User: The target is prefoldin subunit 1 from Amphimedon queenslandica: MADPELTKAFSEHHTKMIETNANVTRIQQQIEDHKSTARSSQLTERVIVSLPEGTRLYESIGRLFVLTAAAEVKEHMKTNQEEAQQKIKQLEKEKQTWETNLKQSEASIRELVSQKRK
The starting design is a minibinder of 83 residues: SEGLEKNRRILRRFFRKILENVPEEEEEEVLERIEELIERVEEEIEEAEEEGADEMDLETLRVILEAAREFRRELRRKIEENS

Computed backbone of the complex, before any changes:
């Protein structure tokens, strides 16, 4: 005969485990997406800033417009990187909360099993 | 992705500003610079494909290449209209 209290406890823990795994997986994907966005912004900045490179252009009015526009792109990309990093930090905290809650549930089930075996 | 669409809009605005503000006598120099950029980006894409780079990096470079090629077409048309 299965112990009803243990059966219920394991069933409730199993539900928490499924929920936690689903949310941690979703959060981890969001973290990877933001990391990819930050890297994409960094790559775009590097490529665009290289456009005005050339010694023949330092004295050109047209080069001054290109440099100014590139500086604007540079600032946009730096802002995007900073925003992505802030979102990553918040998501890492949320992930840790889910993981901690599951660890507490595991400890509770381990305690119950210990009590029943004594 | 939303990040790639934002980049596309930023790049199109950047190139439009150049197209609207570069003096006619400097258009050929700008064209030469955009040709160099396009060639460099094409090479970077080819190298990334050979190395099996992340798909987001490839998509990022392709967005840049698309915007640069659109600008090249518009600048060439403008140069022809001025001659």
């Amino acid at each position: 005969m299965a112990d009803p209290e243990l059966t219920k406890a394991f069933s409730e823990h199993h539900t928490k485990m499924i929920e936690t795994n689903a949310n941690v997986t979703r959060i981890q994907q969001q973290i990877e997406d933001h990391k990819s966005t930050a890297r994409s912004s960094q790559l775009t900045e590097r490529v665009i800033v290289s456009l005005p490179e050339g010694t023949r252009l330092y004295e050109s009015i047209g080069r001054l417009f290109v440099l100014t526009a590139a500086a604007e792109v540079k600032e946009h990309m730096k802002t995007n990187q900073e925003e992505a990093q802030q979102k990553i930090k918040q998501l890492e905290k949320e992930k840790q909360t889910w993981e901690t809650n599951l660890k507490q549930s595991e400890a509770s089930i381990r305690e119950l099993v210990s009590q029943k075996r004594k | 992705s939303e990040g790639l669409e934002k980049n596309r809009r930023i790049l199109r605005r950047f190139f439009r500003k150049i197209l609207e503000n570069v003096p006619e006598e400097e258009e050929e120099e700008v064209l030469e610079r955009i040709e160099e950029l396009i060639e460099r980006v094409e090479e970077e894409i080819e190298e990334a494909e050979e190395e099996g780079a992340d798909e987001m990096d490839l998509e990022t470079l392709r967005v840049i290449l698309e915007a640069a090629r659109e600008f090249r077409r518009e600048l060439r048309r403008k140069i022809e209209e001025n001659s």
How does it sit?

Reply: The structures and effects I describe are all computed, not measured. The binder lays three helices against a mostly helical surface. On helix 1, I10, L11, F14 and I18 cover a largely hydrophobic patch that includes the target's I48, L51, V66, A69 and V73. Helix 2 puts L37 against target V47 and L51, while helix 3 rests T60, L61 and I64 along target S40, L43, T44 and V47. Salt bridges to target R39, R46 and E72 flank this packing. Each mutant is compared with the template, meaning the best design so far.

User: Does N21F make a better or a worse binder?

Reply: A much worse one, by prediction. N21, on binder helix 1, packs against target F65, and phenylalanine does too, without finding new partners. Binder E26 loses its hydrogen bond to the target's G62 backbone, so the ring may disturb the neighbouring fit.

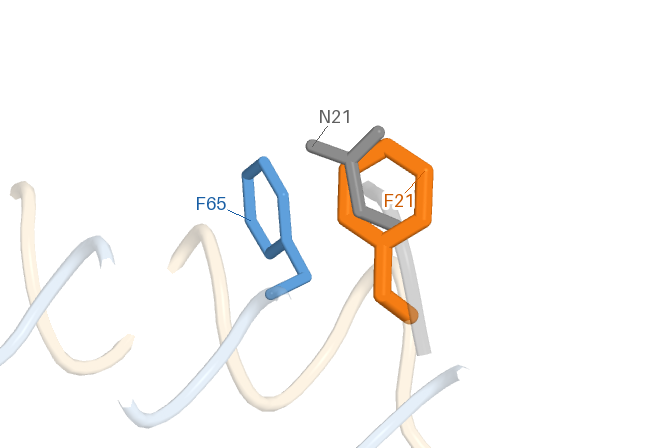
N21F beside target F65, with the old side chain gray, the new one orange and target residues blue. Throughout, dashed lines are the polar contacts of just the one model drawn; some don't hold up in repeat predictions, and the text doesn't count them.

User: Is K6N favourable for binding?

Reply: It is predicted to be neutral. K6, early in helix 1, hydrogen bonds to target N80, which the shorter asparagine hardly reaches. That bond seems dispensable, though the template keeps lysine.

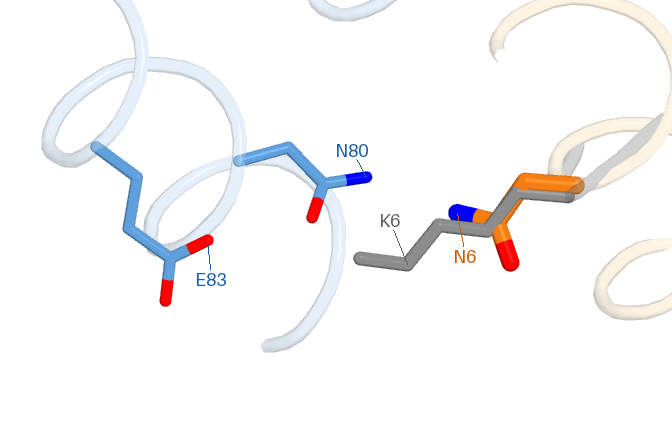
K6N with target N80 and E83.

User: Gain, loss or no change from F14W?

Reply: A large predicted loss. Tryptophan keeps the phenylalanine's packing on target I48, L51, A69, A70 and V73 and adds a hydrogen bond to the A69 backbone, while binder E26 loses its bond to target G62. The contacts hardly explain so large a drop; the double ring may be too bulky.

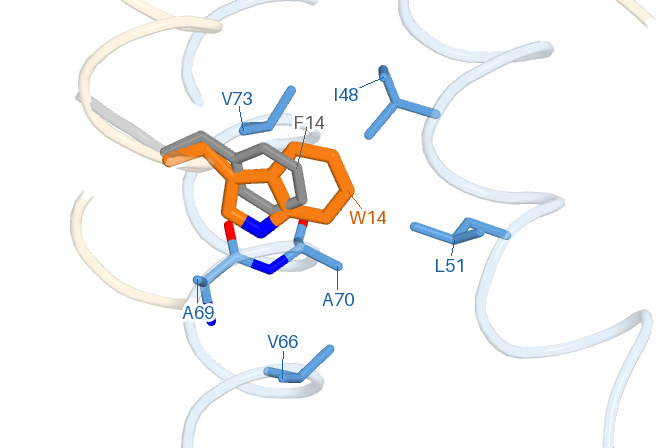
F14W among target I48, L51, A69 and V73.

User: If we introduce F15H, E32D and D57E, should the binder improve?

Reply: No, expect a steep decline. F15 and E32 only graze the target, and their replacements make no lasting contact. On helix 3, D57 forms a salt bridge with target R39, whereas the longer glutamate lies against target L43 instead. Helix 1 also sheds packing on target V66 and V73. No single substitution can be blamed.

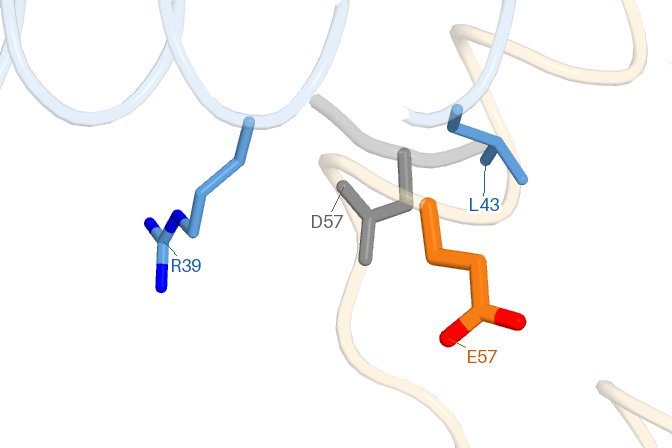
D57E with target R39 and L43.

User: Does the R40L mutant lose affinity?

Reply: Yes, predicted affinity falls sharply. R40, on helix 2, hydrogen bonds to target S50. Leucine is shorter, has no donor in its side chain and makes no stable contact, while binder I18 comes off target V66. Arginine's reach and polar tip probably both matter.

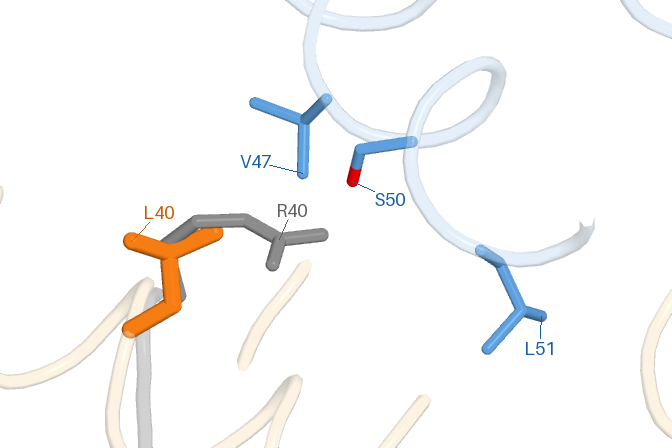
R40L near target V47, S50 and L51.

User: Better or worse with V22L, R33K and R40K?

Reply: Worse, in the predictions. V22, in a binder loop, brushes target G62, and leucine loses that touch. Either arginine or lysine at 33 only skims the target around L51 and E53. K40 keeps the charge but loses the bond to target S50, a plausible though not isolated cause.

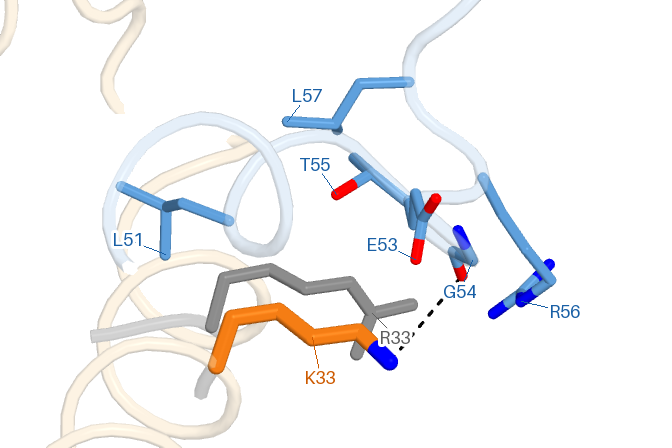
R33K near target L51, E53, G54 and T55.

User: Is E44D a favourable change?

Reply: No, it is predicted to be unfavourable. E44, on helix 2, forms a salt bridge with target R46. Aspartate has the same charge but is one carbon shorter, and apparently cannot span the gap.

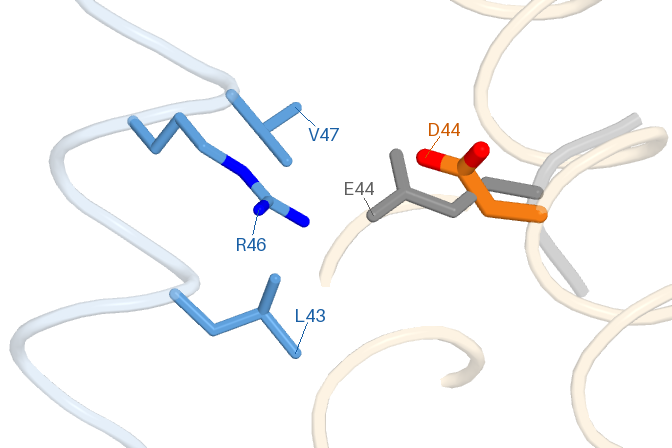
E44D with target L43, R46 and V47.

User: Gain, loss or no change from E32R, D54E and L61A?

Reply: A large computed loss, with no reliable placement of the binder. In the template, E32 lies near target R56, the loop residue D54 pairs with target R39, and L61 packs on target L43. Charge repulsion, an altered salt bridge or lost hydrophobic cover could each contribute.

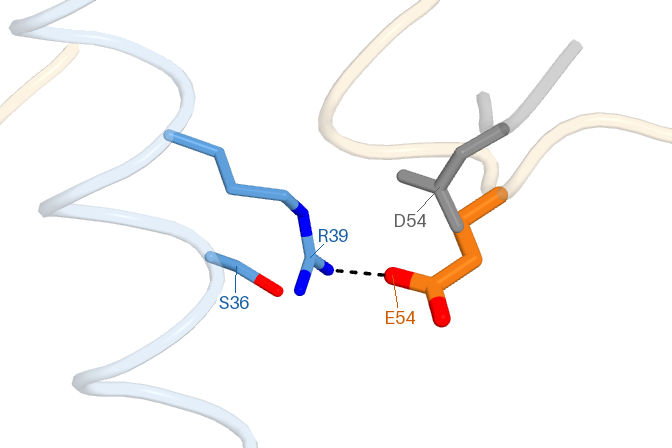
D54E with target S36 and R39.

User: Should we expect improvement from L4H, E44W and T60S?

Reply: No, expect a severe decline, and the binding position becomes too uncertain to read new contacts. L4 only brushes target S40. Tryptophan cannot replace E44's salt bridge to target R46, and serine lacks the methyl group that probably helps T60 pack on target S40 and L43. Their separate effects are unknown.

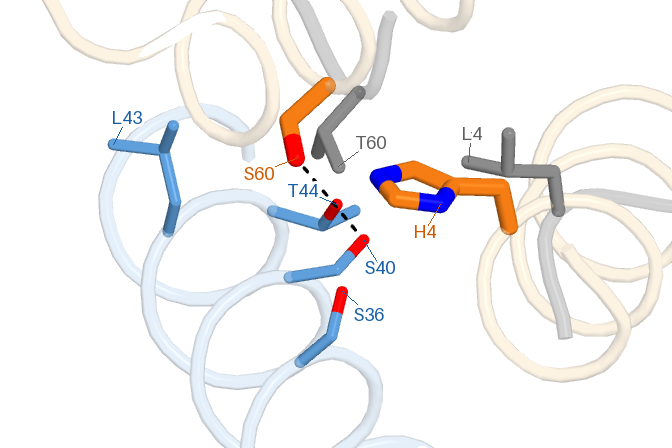
T60S and L4H near target S36, S40, L43 and T44.

User: Does the mutant with K6R, F14M and L37F lose affinity?

Reply: No, it gains predicted affinity and becomes the template. R6 keeps the hydrogen bond to target N80, packs against it and adds a salt bridge to target E83. Flexible M14 holds the hydrophobic patch, apart from target A70, and F37 covers target V47 and L51 as leucine did. Binder F15 and I18 pick up target L51 and A69 respectively, although R40's earlier bond to target S50 drops out. The credit belongs to the combination.

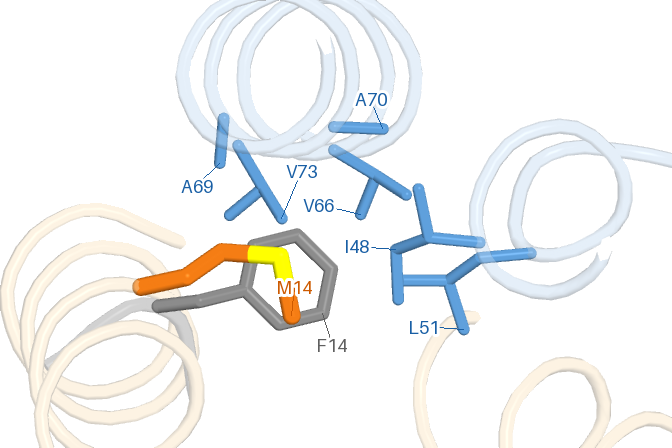
F14M among target I48, L51, A69 and V73.

User: Does R33M make a better or a worse binder?

Reply: A better one, by prediction, and it is carried forward as the template. R33, on helix 2, sits close to the like charge of target R63. Methionine removes that pairing and packs on target L51, P52, T55 and V66, while binder E29 and V30 settle against target L57. Relieved repulsion and added hydrophobic packing probably both help.

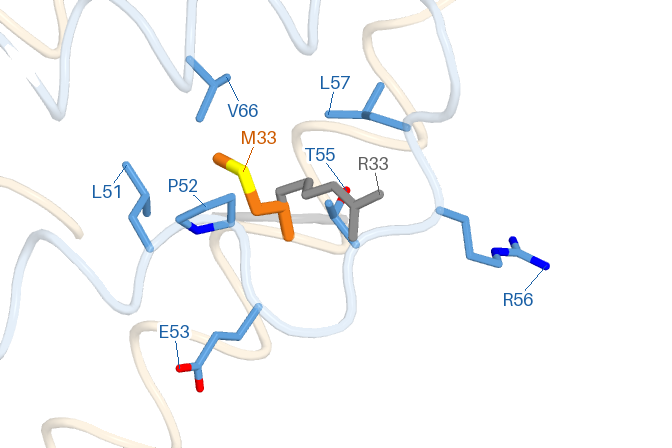
R33M with target L51, P52, T55 and V66.

User: Are M14R, P23L and R40G favourable together?

Reply: No, they are predicted to be strongly unfavourable, leaving no trustworthy model of the complex. In the template, M14 sits in the hydrophobic patch, P23 packs on target I61, and R40 bonds to the backbone of target S50. Burying a charge, loosening a loop and putting glycine in a helix are all possible causes.

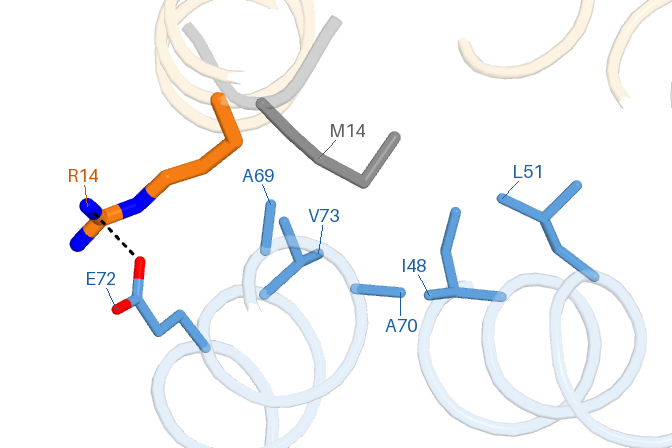
M14R among target I48, L51, A69 and V73.

User: Gain, loss or no change from L4F, R40K and L61E?

Reply: A large modelled loss. F4, like leucine, only grazes target S40, and K40 gives up the bond to the target's S50 backbone. E61 still lies on target L43 and gains a salt bridge to target R46, but binder E32 loses its bridge to target R56. A new charge pair evidently doesn't offset the combined cost.

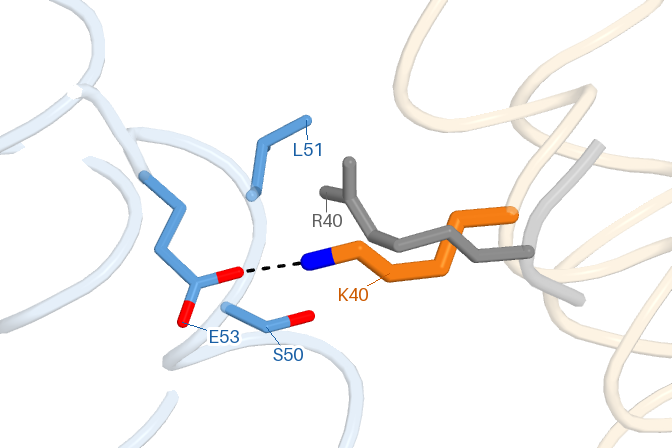
R40K near target S50, L51 and E53.

User: If we introduce F37M, should the binder improve?

Reply: No, expect a decline. F37 spans target V47 and L51, while methionine keeps only L51. Binder E29 and V30 also leave target L57, suggesting that the ring helps seat helix 2.

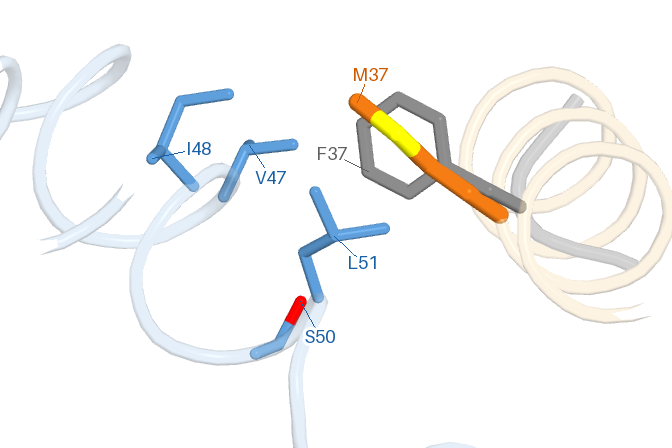
F37M with target V47, I48, S50 and L51.

User: Does the mutant with R6Y, M14L and M33F lose affinity?

Reply: Yes, it is predicted to. Y6 packs on target M77 and N80 but lacks arginine's polar links to target N80 and E83. L14 keeps target A69 and V73 while losing I48 and L51, and F33 keeps methionine's partners except target T55. Each gives something up, so the cause remains unassigned.

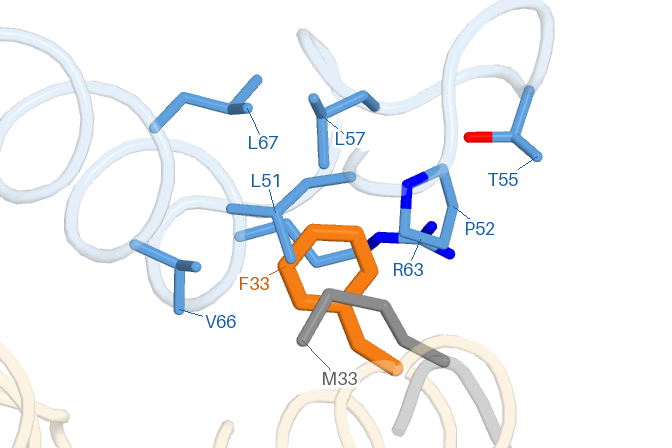
M33F with target L51, P52, T55 and V66.

User: Better or worse with L4I, F37I and R40E?

Reply: Much worse, in the predictions. Position 4 still hardly touches target S40. I37 holds target L51 but loses V47, and E40 cannot donate a side-chain hydrogen bond to the target's S50 backbone. This fits the single substitutions at 37 and 40, without showing which costs more here.

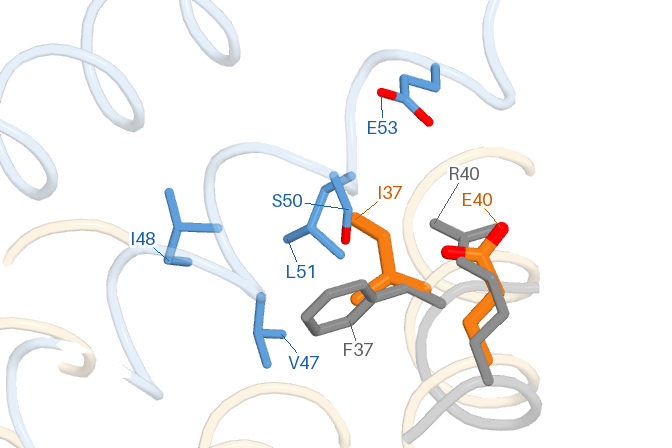
F37I and R40E near target V47, S50, L51 and E53.

User: Is L11I favourable?

Reply: It is predicted to be neutral, so L11 stays. On this template, leucine packs on target I48, and isoleucine shifts to target T44. The swap seems to trade one packing contact for a comparable one.

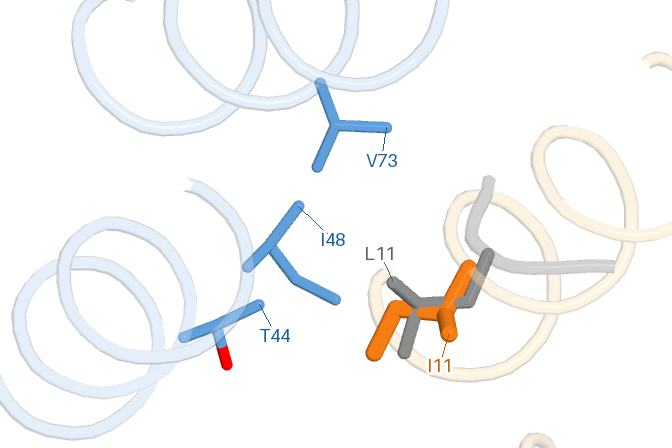
L11I with target T44, I48 and V73.

User: Gain, loss or no change from I64Y?

Reply: A large predicted loss, and the binder no longer has a dependable position. I64, on helix 3, nestles against target T44 and V47. Tyrosine is probably too large for that space, though no new contacts can confirm it.

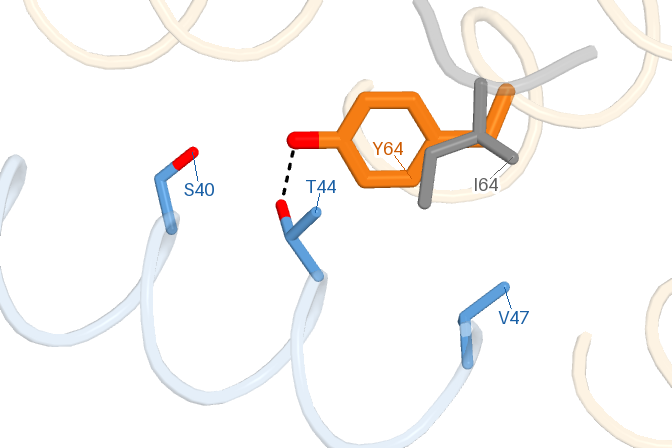
I64Y with target S40, T44 and V47.

User: Should we expect improvement from E74K?

Reply: No, expect no meaningful change. Neither glutamate nor lysine at this helix 3 position keeps contact with the target, which probably explains why reversing the charge matters so little. The template keeps E74.

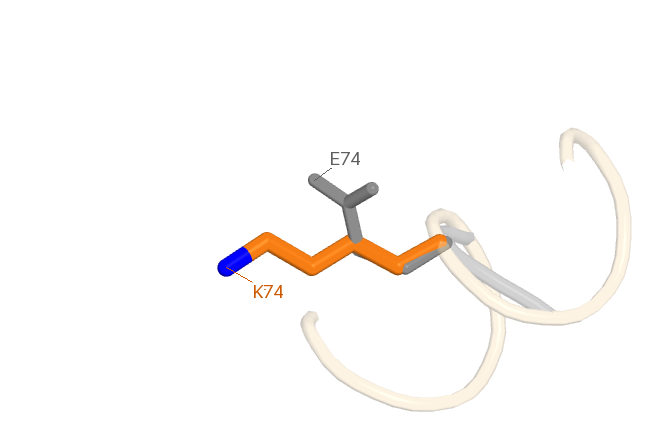
E74K, with no target residue close enough to be drawn.

User: Which design is best overall?

Reply: The one carrying K6R, F14M, R33M and L37F, whose interface is confidently modelled and whose predicted binding is far better than the start's: SEGLERNRRILRRMFRKILENVPEEEEEEVLEMIEEFIERVEEEIEEAEEEGADEMDLETLRVILEAAREFRRELRRKIEENS

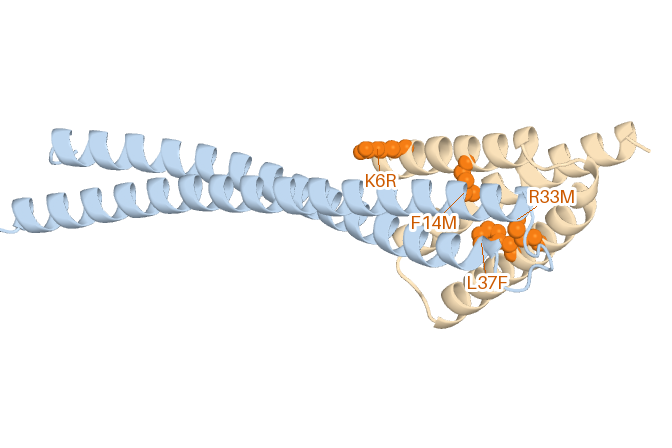
The final complex, with the target pale blue, the binder pale orange and side chains that differ from the start as orange spheres.

User: What does this target want from a binder?

Reply: The predictions favour well-fitted hydrophobic side chains around the target's V47, I48, L51, V66 and V73. That means methionine at binder position 33, phenylalanine at 37 and a compact residue such as isoleucine at 64. Methionine suits 14, though its benefit is seen only in combination, and 11 takes leucine or isoleucine. Binder I10, I18, T60 and L61 extend the packing.

Around that core, they favour polar side chains with enough reach: binder R40 for target S50, and binder E44 for target R46. The best design also pairs its R6, K17, E32 and D57 with target E83, E72, R56 and R39 respectively, although those links are not tested singly.

They argue against tryptophan at binder position 14, phenylalanine at 21, tyrosine at 64, shorter side chains at 40 or 44, and a positive charge at 33 near target R63. An added hydrogen bond or salt bridge is no guarantee of better predicted binding if the surrounding fit suffers.